# Designing an antibody against a bacterial helix-turn-helix protein

The target was a DNA-binding helix-turn-helix (HTH) domain-containing protein from unclassified Deltaproteobacteria, possibly represented here by a single domain.

Target sequence: MDSGKTYASAKALERCVSDCEKTVIIHALRRTKGDTTMAAQMLGTTKRSLAGKIHKYEIDCTQFESE

The site combined a largely basic helical face, from Lys47 to His55, with an acidic stretch from Glu58 to Glu67, and also took in Gly34 and Thr36. The binder was an antibody Fv, numbered sequentially along each chain.

Starting design: VH: EVQLLESGGGLVQPGGSLRLSCAASGFISRHQIMSWVRQAPGKGLEWVSAIRLRGGDTYYADSVKGRFTISRDNSKNTLYLQMNSLRDEDTAVYYCAKLTKGSNGYHASDWGQGTLVTVSS VL: DIQMTQSPSSLSASVGDRVTITCQASQDIDDDLNWYQQRPGKAPKLLIFEVDFLKTGVPSRFSGSGSGTDFTFTISSLQPEDIATYYCQQVERIPLTFGQGTKLEIK

Here is the predicted structure of the unmutated complex.
Amino acid sequence: MDSGKTYASAKALERCVSDCEKTVIIHALRRTKGDTTMAAQMLGTTKRSLAGKIHKYEIDCTQFESE
Amino acid sequence: EVQLLESGGGLVQPGGSLRLSCAASGFISRHQIMSWVRQAPGKGLEWVSAIRLRGGDTYYADSVKGRFTISRDNSKNTLYLQMNSLRDEDTAVYYCAKLTKGSNGYHASDWGQGTLVTVSS
Amino acid sequence: DIQMTQSPSSLSASVGDRVTITCQASQDIDDDLNWYQQRPGKAPKLLIFEVDFLKTGVPSRFSGSGSGTDFTFTISSLQPEDIATYYCQQVERIPLTFGQGTKLEIK
Repeated sequence: MDSGKTYASAKALERCVSDCEKTVIIHALRRTKGDTTMAAQMLGTTKRSLAGKIHKYEIDCTQFESE
Repeated sequence: EVQLLESGGGLVQPGGSLRLSCAASGFISRHQIMSWVRQAPGKGLEWVSAIRLRGGDTYYADSVKGRFTISRDNSKNTLYLQMNSLRDEDTAVYYCAKLTKGSNGYHASDWGQGTLVTVSS
Repeated sequence: DIQMTQSPSSLSASVGDRVTITCQASQDIDDDLNWYQQRPGKAPKLLIFEVDFLKTGVPSRFSGSGSGTDFTFTISSLQPEDIATYYCQQVERIPLTFGQGTKLEIK
């Protein structure tokens, strides 16, 4: 049994920020149909930084391909 | 998490045919690309074929073009490799793999345990 | 076809050693390079993709670097469970070719 796995106040803010960031990234990728260059421009970040976030959040970019 | 299970391997004579299956358990999106990779005994990995589950676009290594056919049945979550005109050099363990796309390229994120095909007189 | 050449073909090292494996592509493959581990008798397992991104659950002692045609895979402090054969793979263009592999043994 994981002791200490629930740190509601300490982890709640971190999770909320992460969930929001992931949602914004997915939305940008959907709007650009997976074009990470355009998605990075929409988000005001670099393509490299966006690639790292896609990674961190384990986003499978096949879902954004047309058709 | 996806589990992949290959089957259909066995002993076959040169010139013969064999059909491999790869059953996937768990969720497989129709956007996924599935692949076959083989490994001859004591040798390295060799990419064989891939298929996009949506639309059915197929891709083959030159060494198997015209002899092997990759296909799938999306309703059964199953990938197939039909191998015809088999040769001694086709002897290998055949792995099924699921390809995931990062920001740019694909990578084989999940692998089956393999099924052995032996082509011998 | 893009050929992938790994060096060395095999090596032995002691627990705690820094291990370096190189992979050279015959053409520019940008960052479309993956690394796999295959323990004896087991299926391959993805460690690193897009040159330097670790798959979730992979220990941080594994790392990758490089771009274009020259790539490096490093184990910062070798552990006994790292006995395996390691493969690079380019995914820039079909066929998605693997390197010939590097067999790693513990002294």

All structures and binding effects described here were computed, not observed. Each step edited the best design so far, called the baseline. Binder residues are identified by chain; all others belong to the target.

## The acidic stretch and its surroundings

Step 1, heavy-chain H31D/T100V/K101S, replaced a histidine against Gln63, a threonine against Asp60, and a lysine that paired with Glu65 while its backbone hydrogen-bonded to Asp60 and Cys61. The mutations were predicted to compromise affinity. No reliable complex emerged, plausibly because serine cannot supply the lysine's charge.

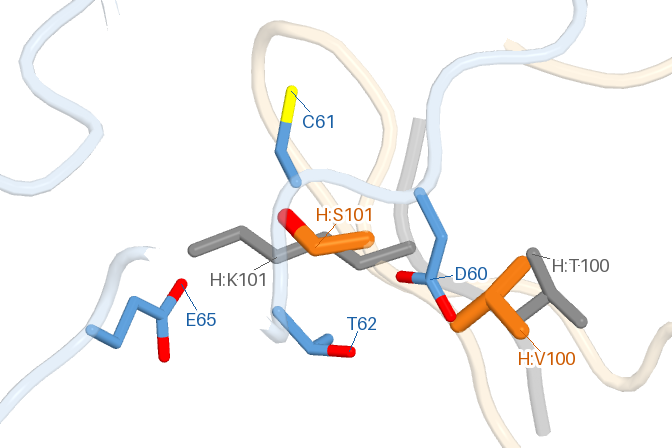
Heavy-chain K101S/T100V near Asp60, Cys61, Thr62 and Glu65, with old side chains gray, new ones orange and target residues blue. Each close-up shows one of several predicted models, with close polar atoms joined by dashes; only those that persist from model to model count as bonds in the text.

Step 2 combined heavy-chain R52I/Y106F with light-chain D52G. The arginine formed a salt bridge with Glu65 and the tyrosine hydrogen-bonded to it; the aspartate had no stable partner. These edits weakened predicted binding and left the pose uncertain, perhaps because Glu65 lost two polar partners at once.

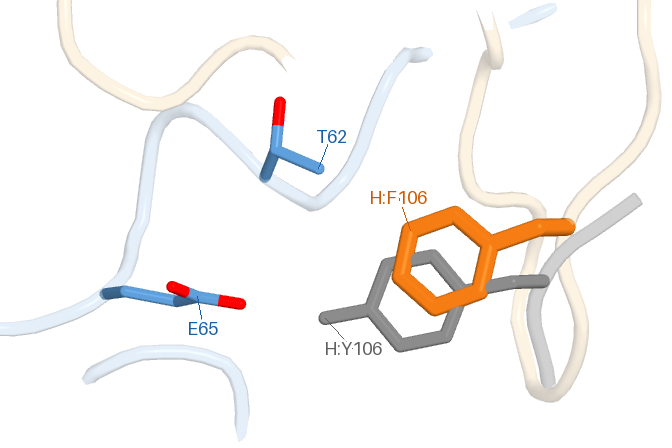
Heavy-chain Y106F beside Thr62 and Glu65.

Step 3 made heavy-chain R54I/G102A/N104Y and light-chain D52E. The arginine lay against Glu67, the glycine grazed Ile54 and Cys61, and the asparagine grazed Thr36 and Lys47. Against the baseline, the variant was predicted to be a poorer binder. Without a dependable pose, the cause remained unclear.

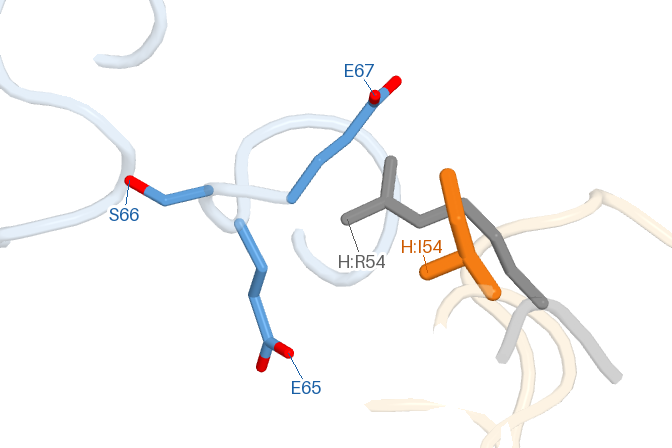
Heavy-chain R54I near Glu65, Ser66 and Glu67.

Step 4, heavy-chain Q32H/S103L/Y106K, altered a hydrogen-bond partner of Asp60, a serine against Ala51, and the tyrosine at Thr62 and Glu65. Computed affinity fell, and the binder could not be placed reliably. Leucine may have been too large beside Ala51.

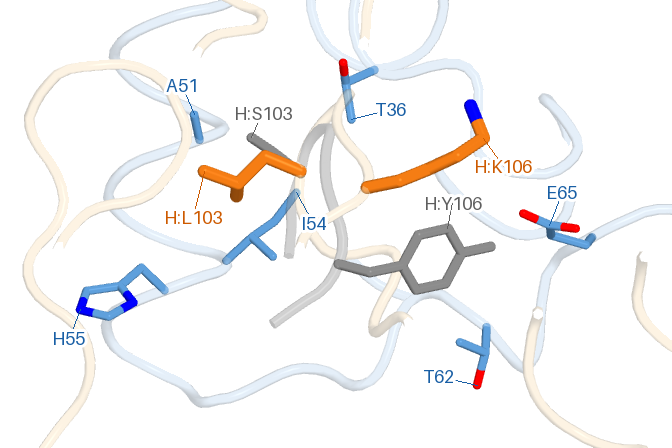
Heavy-chain S103L/Y106K among Thr36, Ala51, His55, Thr62 and Glu65.

Step 5 joined heavy-chain R54D, at the Glu67 contact, to light-chain F49E/T56F, where phenylalanine rested on His55 and threonine hydrogen-bonded to Glu58. Modelled binding weakened, with no settled pose. Adding carboxylates near an acidic surface while removing a hydrogen bond was probably unfavorable.

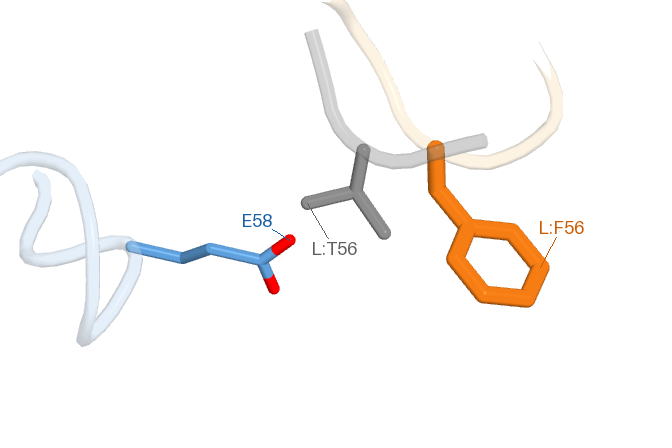
Light-chain T56F near Glu58, overlaid on the baseline pose.

## The third heavy-chain loop and the helical face

Step 6 introduced heavy-chain T100F/K101R/N104Y and light-chain D31Y. The heavy-chain residues had respectively touched Asp60, paired with Glu65 and skimmed Thr36 and Lys47; the aspartate had no lasting contact. The variant was predicted to be a far better binder and became the baseline.

Heavy-chain Phe100 stayed against Asp60, while Arg101 kept the salt bridge and backbone bonds and added a hydrogen bond to the target's Gly34 backbone. Heavy-chain Tyr104 packed against Lys47, light-chain Tyr31 against Arg48, and the heavy-chain Ser103 backbone bonded to Thr36. Arginine's branched tip can serve several acceptors, and aromatic rings suit long basic side chains, so the gain may have been shared.

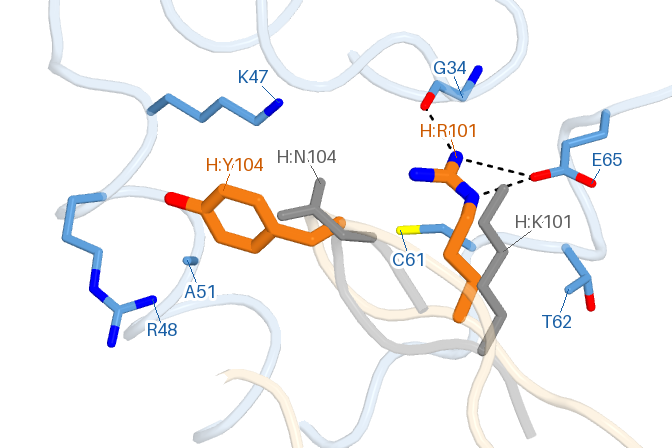
Heavy-chain K101R/N104Y with Gly34, Lys47, Arg48 and Glu65.

Step 7, heavy-chain R101L/Y104D/Y106R, replaced the arginine linking Gly34 to Glu65 and the tyrosines at Lys47 and Glu65. The mutations sharply compromised predicted affinity. No trustworthy pose remained, consistent with leucine's inability to make the arginine's polar contacts and the loss of both rings.

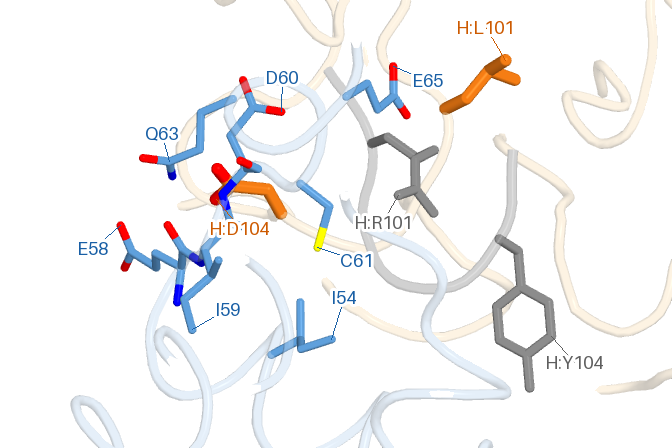
Heavy-chain R101L/Y104D overlaid on the baseline pose near Asp60, Cys61 and Glu65.

Step 8 made heavy-chain H31D/S103A, at the Gln63 and Thr36/Ala51 contacts, and light-chain V51A, which lacked a steady partner. The edits strengthened modelled binding and were carried forward. Heavy-chain Asp31 kept Gln63 and gained a hydrogen bond to Ser66, while Ala103 retained the serine's contacts, suggesting that the hydroxyl was dispensable. Heavy-chain Tyr104 also reached Ala51 and Phe100 reached Ile59, although Arg54 left Glu67.

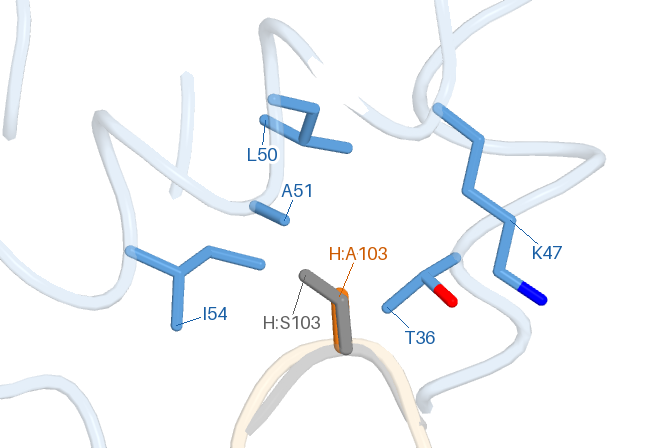
Heavy-chain S103A among Thr36, Lys47, Leu50, Ala51 and Ile54.

## The light chain at Arg48 and His55

Step 9 paired heavy-chain L99Y, at a marginal Asp60 contact, with light-chain Y31W/F53I. The tyrosine lay on Arg48, and the phenylalanine spanned Arg48, Ala51, Gly52 and His55. A far poorer binder was predicted, with no credible pose. Isoleucine probably could not cover the helix as a flat ring did.

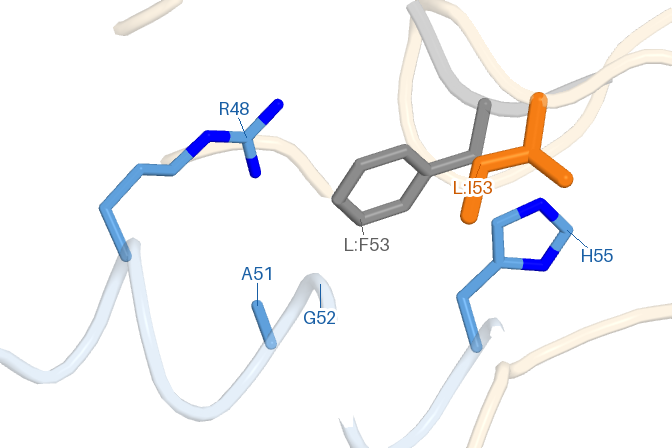
Light-chain F53I overlaid on the baseline pose at Arg48, Ala51, Gly52 and His55.

Step 10, heavy-chain F100T/Y104I with light-chain F53L, replaced rings lying against Ile59 and Asp60, against Lys47, Arg48 and Ala51, and along the helix to His55. Computed affinity dropped steeply and the pose was unresolved. Aliphatic side chains again seemed poor substitutes on the helical face.

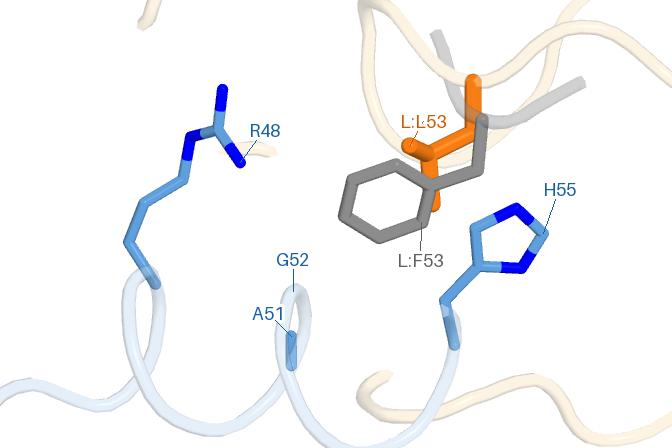
Light-chain F53L facing Arg48, Ala51, Gly52 and His55.

Step 11 combined heavy-chain Y104L, at that same helical contact, with light-chain F49E/L54R, whose original residues respectively packed against and brushed His55. Predicted binding weakened greatly, leaving no reliable complex. Lost aromatic packing was again a likely contributor.

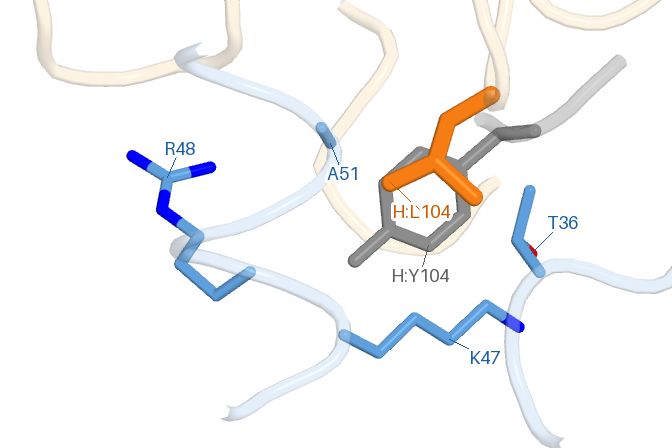
Heavy-chain Y104L near Thr36, Lys47, Arg48 and Ala51.

## Contacts across the site

Step 12 made heavy-chain D31S/R101K and light-chain Y31N, changing partners of Gln63 and Ser66, of Gly34 and Glu65, and of Arg48. The variant was predicted to bind far more poorly. Heavy-chain Lys101 kept the salt bridge and backbone bonds but missed Gly34, and Ser31 lost Ser66. Light-chain Asn31, Glu50 and Phe53 all lacked the earlier Arg48 contacts, despite new bonds to His55. Preserving the charge at Glu65 was apparently insufficient.

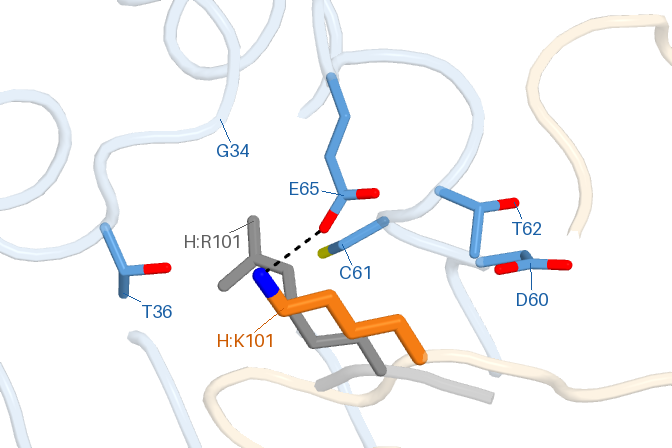
Heavy-chain R101K with Gly34, Asp60, Cys61 and Glu65.

Step 13, heavy-chain R54S/R101P/Y104D, replaced an arginine now only grazing Ser66, the arginine bonded to Gly34, Asp60, Cys61 and Glu65, and the tyrosine on the helix. Predicted affinity was severely compromised, and no pose was secure. Proline lacks both a charge and a backbone NH, which probably disrupted that network.

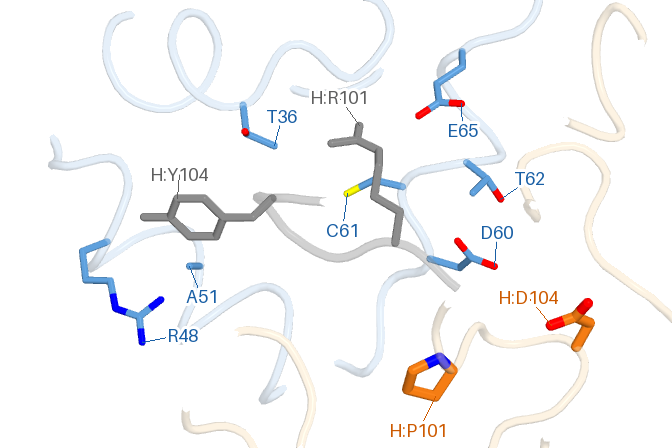
Heavy-chain R101P/Y104D overlaid on the baseline pose near Arg48, Asp60, Cys61 and Glu65.

Step 14 introduced heavy-chain I33L/F100N and light-chain Y31S/T56I. The original residues respectively skimmed Glu65, lay against Ile59 and Asp60, covered Arg48 and hydrogen-bonded to Glu58. Modelled binding was much weaker and the placement uncertain, perhaps through loss of the two light-chain contacts.

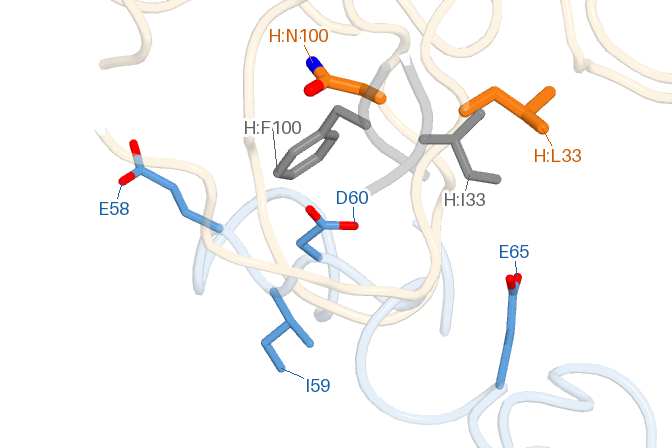
Heavy-chain F100N/I33L overlaid on the baseline pose near Ile59, Asp60 and Glu65.

Step 15, heavy-chain R52T/G102L/Y106P, changed two partners of Glu65 and the glycine lightly touching Thr36, Ile54 and Cys61. A far poorer binder was predicted. Heavy-chain Leu102 reached His55, but Thr52 and Pro106 held no stable contacts, and Asp31 and Gln32 lost Gln63 and Asp60. The new packing seemingly could not offset a loosened hold on the acidic stretch.

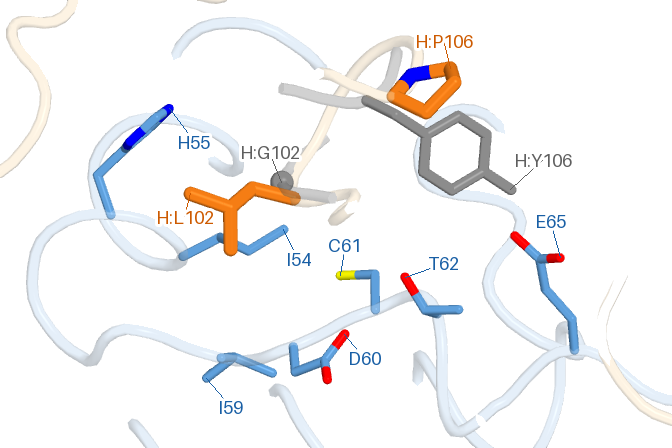
Heavy-chain G102L/Y106P near His55, Cys61, Thr62 and Glu65.

Step 16 made heavy-chain F100P/R101S/G102V, in the segment running along Ile59 to Cys61 and reaching Glu65, and light-chain F53Y, on the helix. Computed affinity fell sharply, without a convincing pose. Losing the arginine while stiffening its neighbors could explain this, so the tyrosine's own effect stayed unknown.

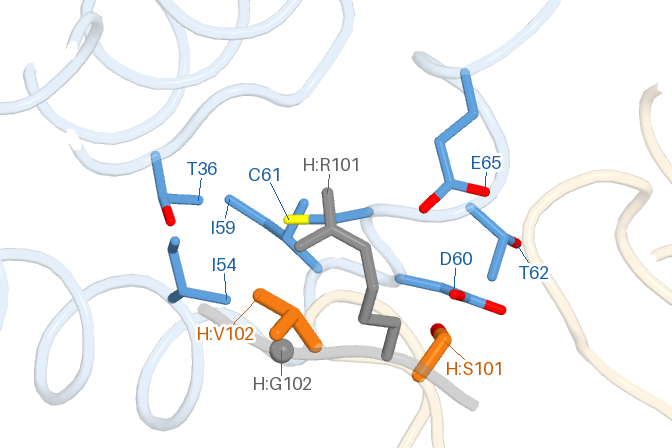
Heavy-chain R101S/G102V overlaid on the baseline pose near Ile54, Asp60, Cys61 and Glu65.

Step 17 combined heavy-chain D57T/F100A with light-chain I94S. Only the phenylalanine had steady contacts, with Ile59 and Asp60. The edits strengthened predicted binding and were retained. Heavy-chain Ala100 merely brushed Asp60 and Thr62, Gln32 lost its bond to Asp60, and the other new residues had no stable partners. Light-chain Glu50 gained a salt bridge to Arg48, but the contacts did not clearly explain the improvement. A ring at heavy-chain position 100 was evidently not required.

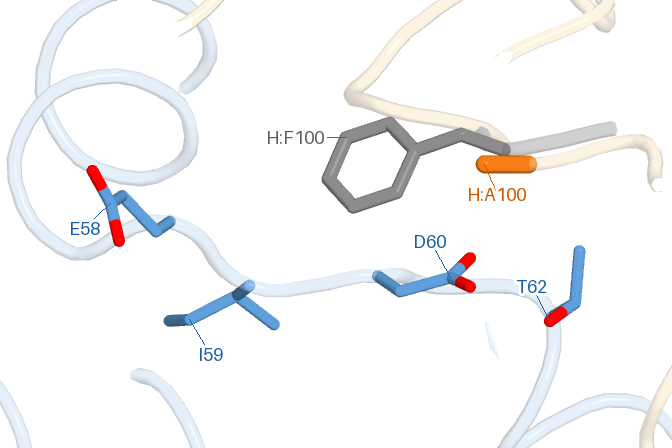
Heavy-chain F100A near Glu58, Ile59, Asp60 and Thr62.

## The resulting interface

The step 17 design was the best overall, with a confidently modelled interface and far stronger predicted binding than the start. It carried heavy-chain H31D/D57T/T100A/K101R/S103A/N104Y and light-chain D31Y/V51A/I94S.

Final design: VH: EVQLLESGGGLVQPGGSLRLSCAASGFISRDQIMSWVRQAPGKGLEWVSAIRLRGGTTYYADSVKGRFTISRDNSKNTLYLQMNSLRDEDTAVYYCAKLARGAYGYHASDWGQGTLVTVSS VL: DIQMTQSPSSLSASVGDRVTITCQASQDIDYDLNWYQQRPGKAPKLLIFEADFLKTGVPSRFSGSGSGTDFTFTISSLQPEDIATYYCQQVERSPLTFGQGTKLEIK

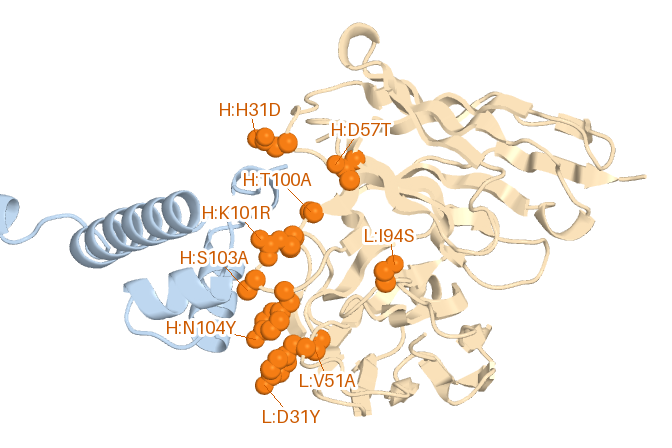
The final complex, with the target pale blue, the binder pale orange and side chains differing from the start as orange spheres.

Because edits always came in groups, individual preferences remained inferences. On the acidic stretch, the predictions favored heavy-chain Arg101, which linked Gly34 to Glu65 while its backbone bonded to Asp60 and Cys61. Heavy-chain Arg52 and Tyr106 supplied further polar partners for Glu65, and the light-chain Thr56 hydroxyl served Glu58.

On the helical face, they favored aromatic rings: heavy-chain Tyr104 over Lys47, Arg48 and Ala51, and light-chain Tyr31, Phe49 and Phe53 from Arg48 to His55. Light-chain Glu50 and Asp52 complemented the charge of Arg48, while small heavy-chain residues, Gly102 and Ala103, fitted close to the target.

The predictions argued against removing the partners of Glu65, exchanging rings on the helical face for aliphatic or polar side chains, and placing proline in the third heavy-chain loop or bulk at its positions 102 and 103.